Fitting a nanobody to a DUF2555 protein from Synechococcus

How do you cover a patch of oily side chains when charged ones sit right beside it? Burying hydrocarbon usually pays, but burying a charge without a partner costs. That is the problem posed by this largely helical site on a DUF2555 domain-containing protein from an unclassified Synechococcus. Every structure and binding effect here is predicted by computer, and none is measured in a laboratory.

Here is the target: MSSAGITEEQLARFDEEGVADLARRLEDDDYATPFAGLADWHLLRALAIHRPELTFPYVHLIDQEPFDED

And here is our starting nanobody: QVQLQESGGGLVQAGGSLKLSCTASGLTSSIVMMGWFRQIARKKREFVASISLSDGSTNYLDSVKGRFIISRDDAKNTLYLQMNSLKPEDTAVYYCAAYETFIVGGGKYYHIYWGQGTQVTVSS

Predicted starting complex, target first:
Amino acid sequence: MSSAGITEEQLARFDEEGVADLARRLEDDDYATPFAGLADWHLLRALAIHRPELTFPYVHLIDQEPFDED
Amino acid sequence: QVQLQESGGGLVQAGGSLKLSCTASGLTSSIVMMGWFRQIARKKREFVASISLSDGSTNYLDSVKGRFIISRDDAKNTLYLQMNSLKPEDTAVYYCAAYETFIVGGGKYYHIYWGQGTQVTVSS
């Protein structure tokens, strides 16, 4: 699920409220299934790369170890 | 690599002011944002303020708007947070952050650099 379905067009549709709502869901961690939480997490990570100015307030939710060559 | 060092924290009475500094070394053109986060004891870290390194635009946590001012001195590689009209609820460890995006081998990545933090204590 991590690589499919997330496009630059989808990411471009986010505004400040959309990103805030995504971050709120991740912060609350009140998902009906683990898959729903993982999907939101991947979406926020994709936004972190493509929409950094919108995403910076929420990067603590997707903080990760220093980059290693994968 | 990017290293961040905060200073300027301390004890202050409610209504007072402090100015935090964050000296940065190793900044590259892939760093796109810098900002401040804070952590109240035993709670999650929360966003306070940010500044874009590309166009200088700023953003603030709603509860600090009009009281806190983020700024940057490019010549000194230093980020500032002027904190005015301080309240006891502003008591926290304040962290400087730098946000990098880059491309390696066709993949796109991000990295967040954190400082060690500086304590701000606001007494009533």

We number each chain sequentially, without an antibody numbering scheme. The target offers nonpolar A48, I49, P52, F56, P57, V59 and I62, bordered by R45, E53, H60 and D63. All mutations are in the binder, and each variant is compared with its parent, the best design so far.

We begin with V32->A + T101->V. In CDR1, V32 rests on the target's P52, while T101 in CDR3 grazes target A48 and I49. When the pair is introduced, predicted binding is essentially unchanged, so the parent stays. Alanine still reaches P52, and valine meets I49 and P52, with no net benefit.

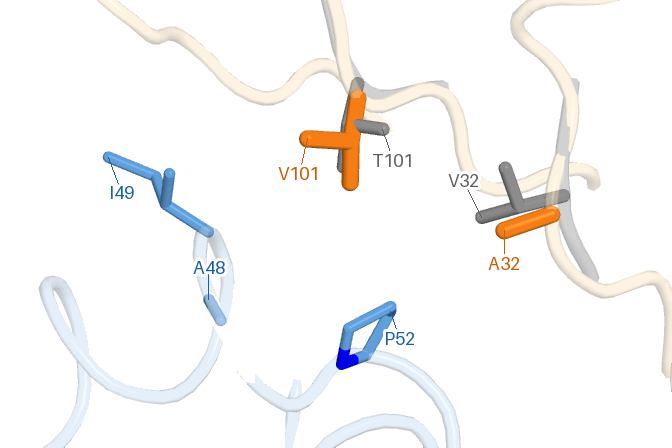
T101->V + V32->A near target A48, I49 and P52, with old side chains in gray, new ones in orange and target residues in blue. In every panel, a dashed line is a polar contact in that particular model; the text counts only contacts that most of the models share.

Next is S57->G in CDR2, where the serine only brushes the target's E53. This variant's affinity is estimated to be close to the parent's, and we leave it behind. Glycine makes no lasting contact, so the serine probably contributes little.

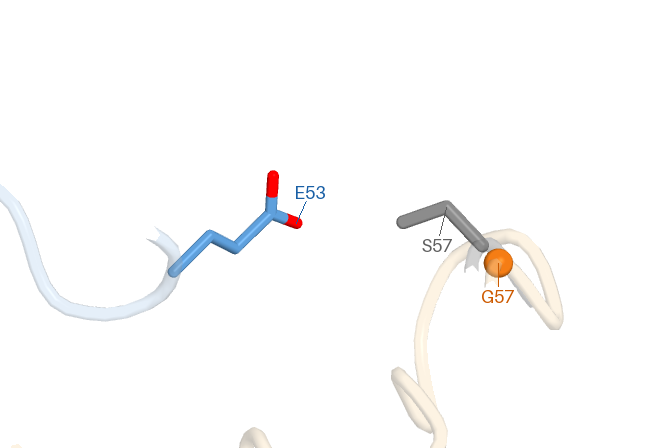
S57->G beside target E53.

Now consider V32->A + Y99->L + K108->P. V32 sits on target P52. In CDR3, Y99 hydrogen-bonds to the backbone of target A48 and lies against A48, P52, F56 and V59, while K108 forms a salt bridge with target E8 and touches I49 and H50. Predicted binding after these mutations is far stronger, and this becomes the parent. A32 keeps P52, L99 covers P52 and F56, and P108 rests on I49. The gain comes despite losing a hydrogen bond and a salt bridge. Perhaps leucine fits more easily and proline steadies the loop, but we cannot divide the credit.

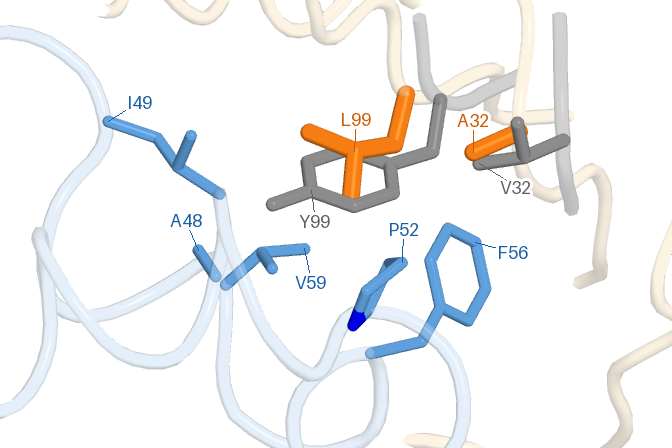
Y99->L + V32->A with target A48, I49, P52, F56 and V59.

V104->L changes a CDR3 residue with no lasting hold on the target. It is likely a wash for binding and is not kept. Leucine finds no partner either, so its extra carbon presumably goes unused.

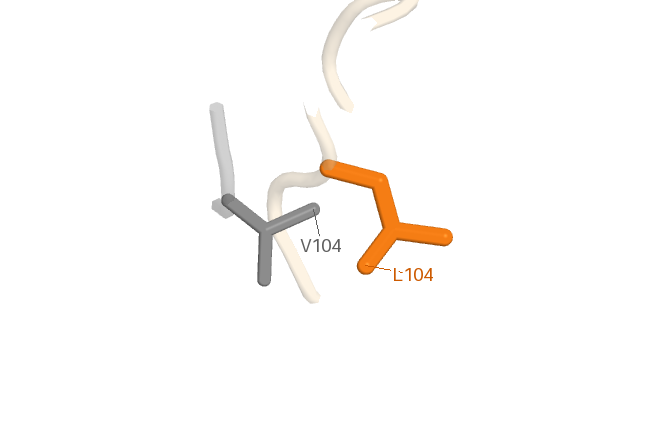
V104->L, with no target residue near enough to draw.

With M33->F we alter a CDR1 methionine that lies across target P52, E53 and F56. The computed outcome is a loss of binding, so methionine stays. The ring touches the same residues, but binder A32 loses P52 and binder S52 loses its hydrogen bond to E53. A rigid ring may displace neighbors that a flexible chain accommodates.

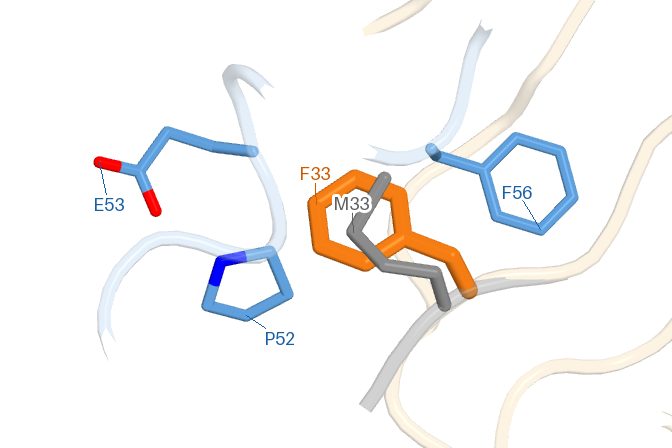
M33->F against target P52, E53 and F56.

In CDR2 we try S50->R + S52->A. S50 touches the target's F56, and S52 hydrogen-bonds to its E53. With these mutations the modelled interaction is severely undermined, and we drop them. Arginine contacts both target residues, but its hydrogen bond goes to the backbone of E53, with no salt bridge, and alanine loses contact. We have plausibly traded a well-placed hydroxyl for a bulky, unpaired charge.

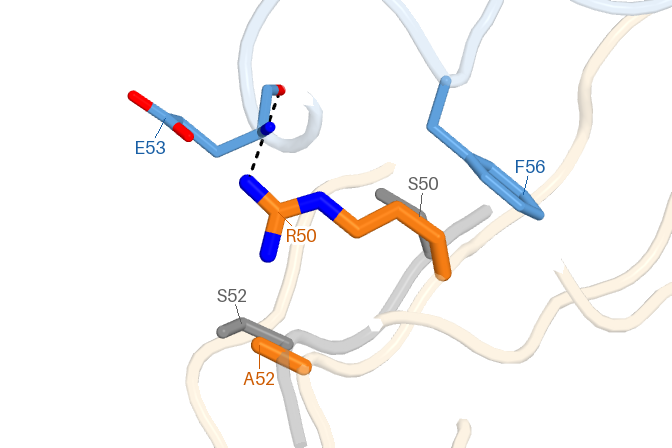
S50->R + S52->A near target E53 and F56.

Then comes S50->G + L99->Y + Y110->S. S50 touches target F56, and L99 covers P52 and F56. Y110, in CDR3, lies against target R45, I49 and I62 and hydrogen-bonds to the I62 backbone. When these are introduced, predicted binding is weakened, and the parent stands. The binder shifts: Y99 reaches more widely and bonds to target T55, but G50 hardly meets F56, and S110 gives up R45 and I49. Binder S52 also releases E53. The new contacts apparently fail to repay those losses.

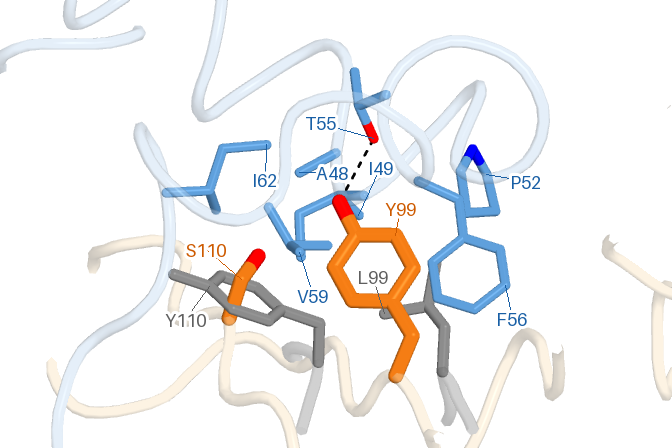
L99->Y + Y110->S among target A48, I49, P52, T55, F56, V59 and I62.

A97->V + L99->F + Y110->W enlarges three CDR3 residues. A97 skims target F56, L99 covers P52 and F56, and Y110 spans R45, I49 and I62. The variant's affinity is estimated to be lower than the parent's, so it is set aside. V97 presses on F56 and F99 adds A48, V59 and I62, yet W110 lacks the backbone bond to I62, and binder S52 loses E53. Extra bulk may be costing polar contacts.

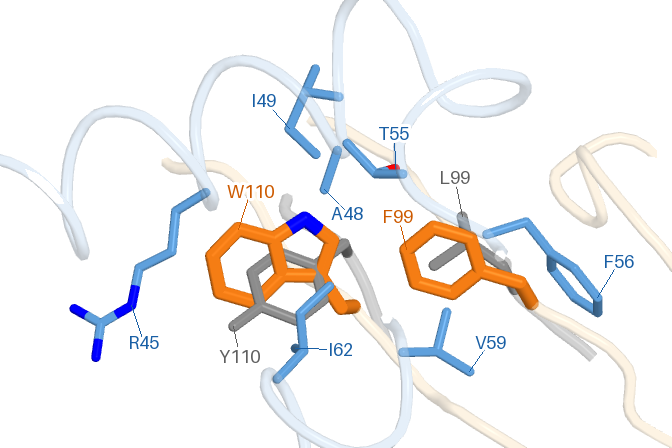
L99->F + Y110->W with target R45, A48, I49, T55, F56, V59 and I62.

H111->S replaces a CDR3 histidine that has no steady partner on the target. Binding after this mutation is predicted to be stronger, and we have a new parent. Serine has no steady partner either, so contacts do not explain the gain. An effect on loop shape is one possibility.

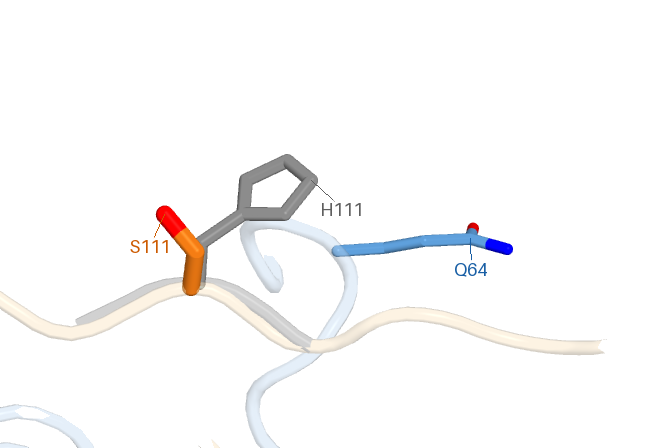
H111->S near target Q64.

Now take T101->Y + I112->V. T101 touches target I49, and I112, also in CDR3, lies against V59, I62 and D63. The pair is likely a major setback for binding and is discarded. No reliable bound arrangement emerges, so we cannot read new contacts. Crowding at 101 or thinner packing at 112 could be responsible.

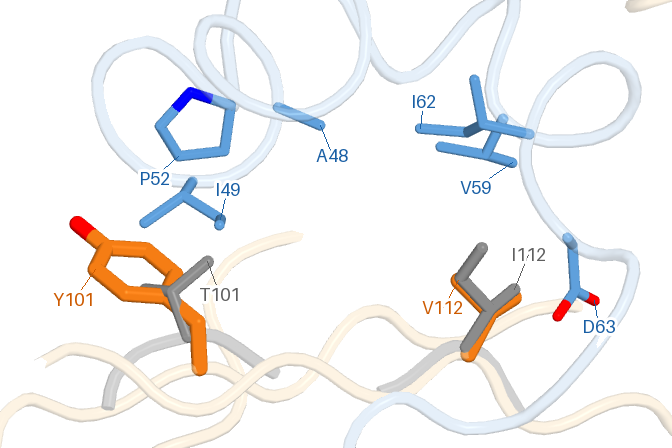
I112->V + T101->Y with target A48, I49, P52, V59, I62 and D63.

In A97->V + Y110->H, the alanine skims target F56, while the tyrosine hydrogen-bonds to target R45 and the I62 backbone and leans on I49. The predicted outcome is a loss of binding, and the parent remains. V97 meets F56, and histidine keeps both hydrogen bonds but loses I49. Elsewhere, bonds to target H60 and E53 disappear. The smaller ring may cover too little, or valine may nudge the interface apart.

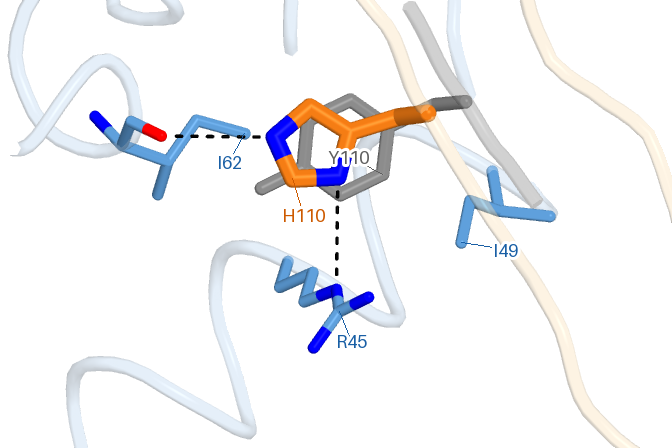
Y110->H beside target R45, I49 and I62.

Next we have M33->A + T101->Q + P108->V. M33 spans target P52, E53 and F56, and the other two touch I49. With this combination the computed interaction is badly undermined, so it goes no further. A33 loses E53, Q101 trades I49 for A48 and a bond to its backbone, and V108 spreads onto target R45 and I62. The binder shifts, and its framework F37 leaves target P57, V59 and H60, which may account for much of the loss.

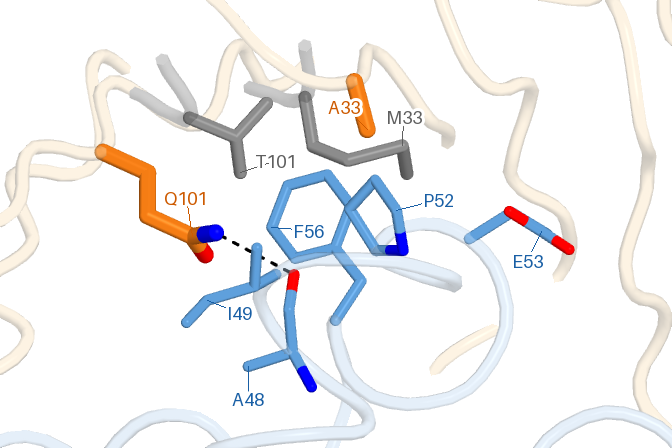
M33->A + T101->Q near target A48, I49, P52, E53 and F56.

Consider M33->F + S54->H + A98->W. M33 spans target P52, E53 and F56, S54 in CDR2 hydrogen-bonds to E53, and A98 in CDR3 grazes F56. When these are introduced, predicted binding is greatly weakened, and we keep the parent. F33 retains its partners, but neither H54 nor W98 holds the target, and binder S52 lets go too. E53 thus loses both serine bonds, a plausible cost on top of the phenylalanine, which is already unfavorable alone.

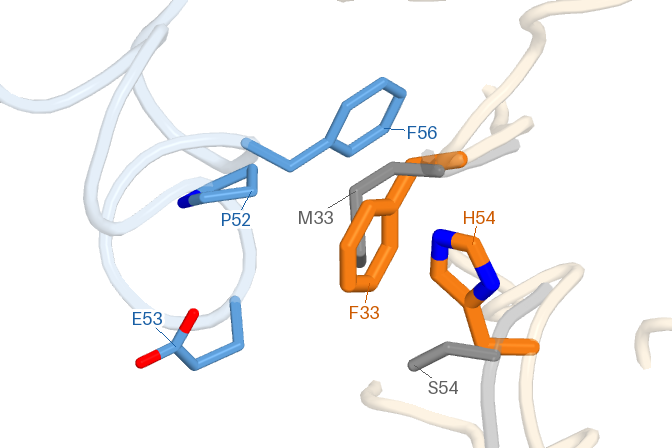
M33->F + S54->H with target P52, E53 and F56.

A97->Y changes only the alanine that skims target F56. Its affinity is estimated to be far below the parent's, and it is rejected. No dependable complex is obtained, suggesting that there is no room for a ring here.

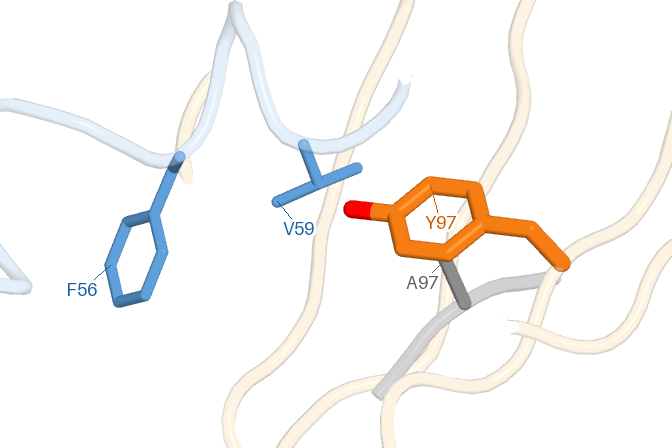
A97->Y near target F56 and V59.

T101->V + P108->V replaces two residues that touch target I49. Predicted binding afterward is about the same, so the parent is unchanged. Both valines keep that contact, which suggests that proline is not uniquely suited to 108.

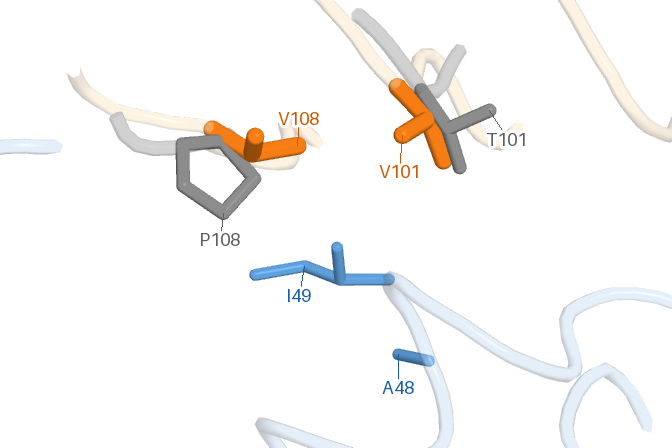
T101->V + P108->V beside target A48 and I49.

With A97->T + I112->A, we change the alanine near target F56 and the isoleucine against V59, I62 and D63. This is likely a large setback for binding and is not carried forward. T97 meets F56, but A112 retains only D63, and binder S54 and L99 lose E53 and P52 respectively. Uncovering V59 and I62 is probably costly, though threonine may share the blame.

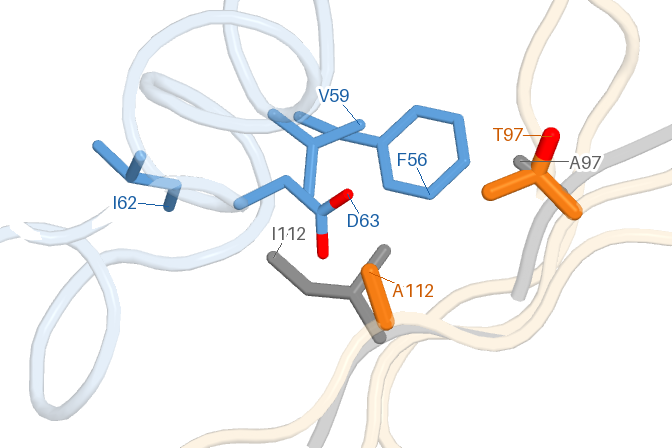
I112->A + A97->T with target F56, V59, I62 and D63.

In T101->V + I103->T, the threonine touches target I49, while the CDR3 isoleucine has no stable target contact. The computed outcome is a gain in binding, and we keep both. V101 stays on I49, T103 remains unengaged, and binder Y110 picks up target A48. Valine at 101 brings no gain in its earlier pairings, hinting that a polar residue at 103 helps, but neither mutation is tested alone.

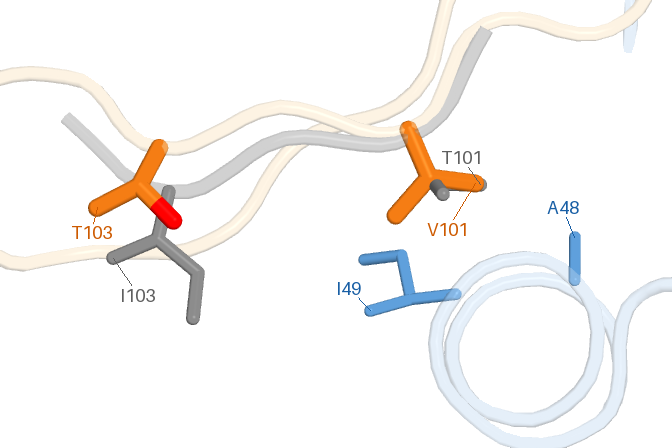
T101->V + I103->T near target A48 and I49.

That gives us the best design overall: QVQLQESGGGLVQAGGSLKLSCTASGLTSSIAMMGWFRQIARKKREFVASISLSDGSTNYLDSVKGRFIISRDDAKNTLYLQMNSLKPEDTAVYYCAALEVFTVGGGPYYSIYWGQGTQVTVSS

It carries V32->A + Y99->L + T101->V + I103->T + K108->P + H111->S. Its interface is modelled with confidence, and it is predicted to bind far better than the starting nanobody.

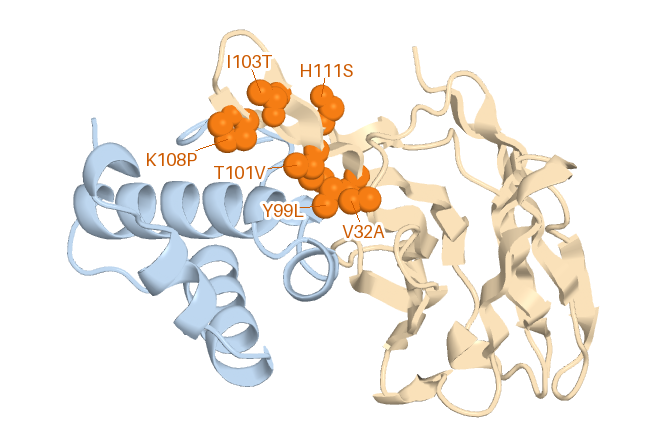
The final complex, with the target in pale blue, the binder in pale orange and side chains that differ from the start as orange spheres.

So what does this target want? The predictions favor moderate nonpolar side chains over its P52 and F56, supplied by binder M33 and L99, with compact V101 and P108 on its I49 and a full isoleucine at 112 against its V59 and I62. They favor small hydroxyls at binder 52 and 54 for target E53, and tyrosine at 110, which combines packing with hydrogen bonds to target R45 and I62. Framework F37 and F47 cover target F56 and P57, and W114 bonds to target D63, though these go untested. Away from direct contact, serine at 111 is favored, and perhaps threonine at 103.

The predictions argue against phenylalanine at 33 and tyrosine at 97. With less certainty, because the mutations come in groups, they also discourage any enlargement of 97, bulk at 50, 98, 99 or 101, trimming 112, and replacing Y110 or the serines that hold target E53. Here, a side chain that touches more of the target is often no better, particularly when its neighbors lose their grip.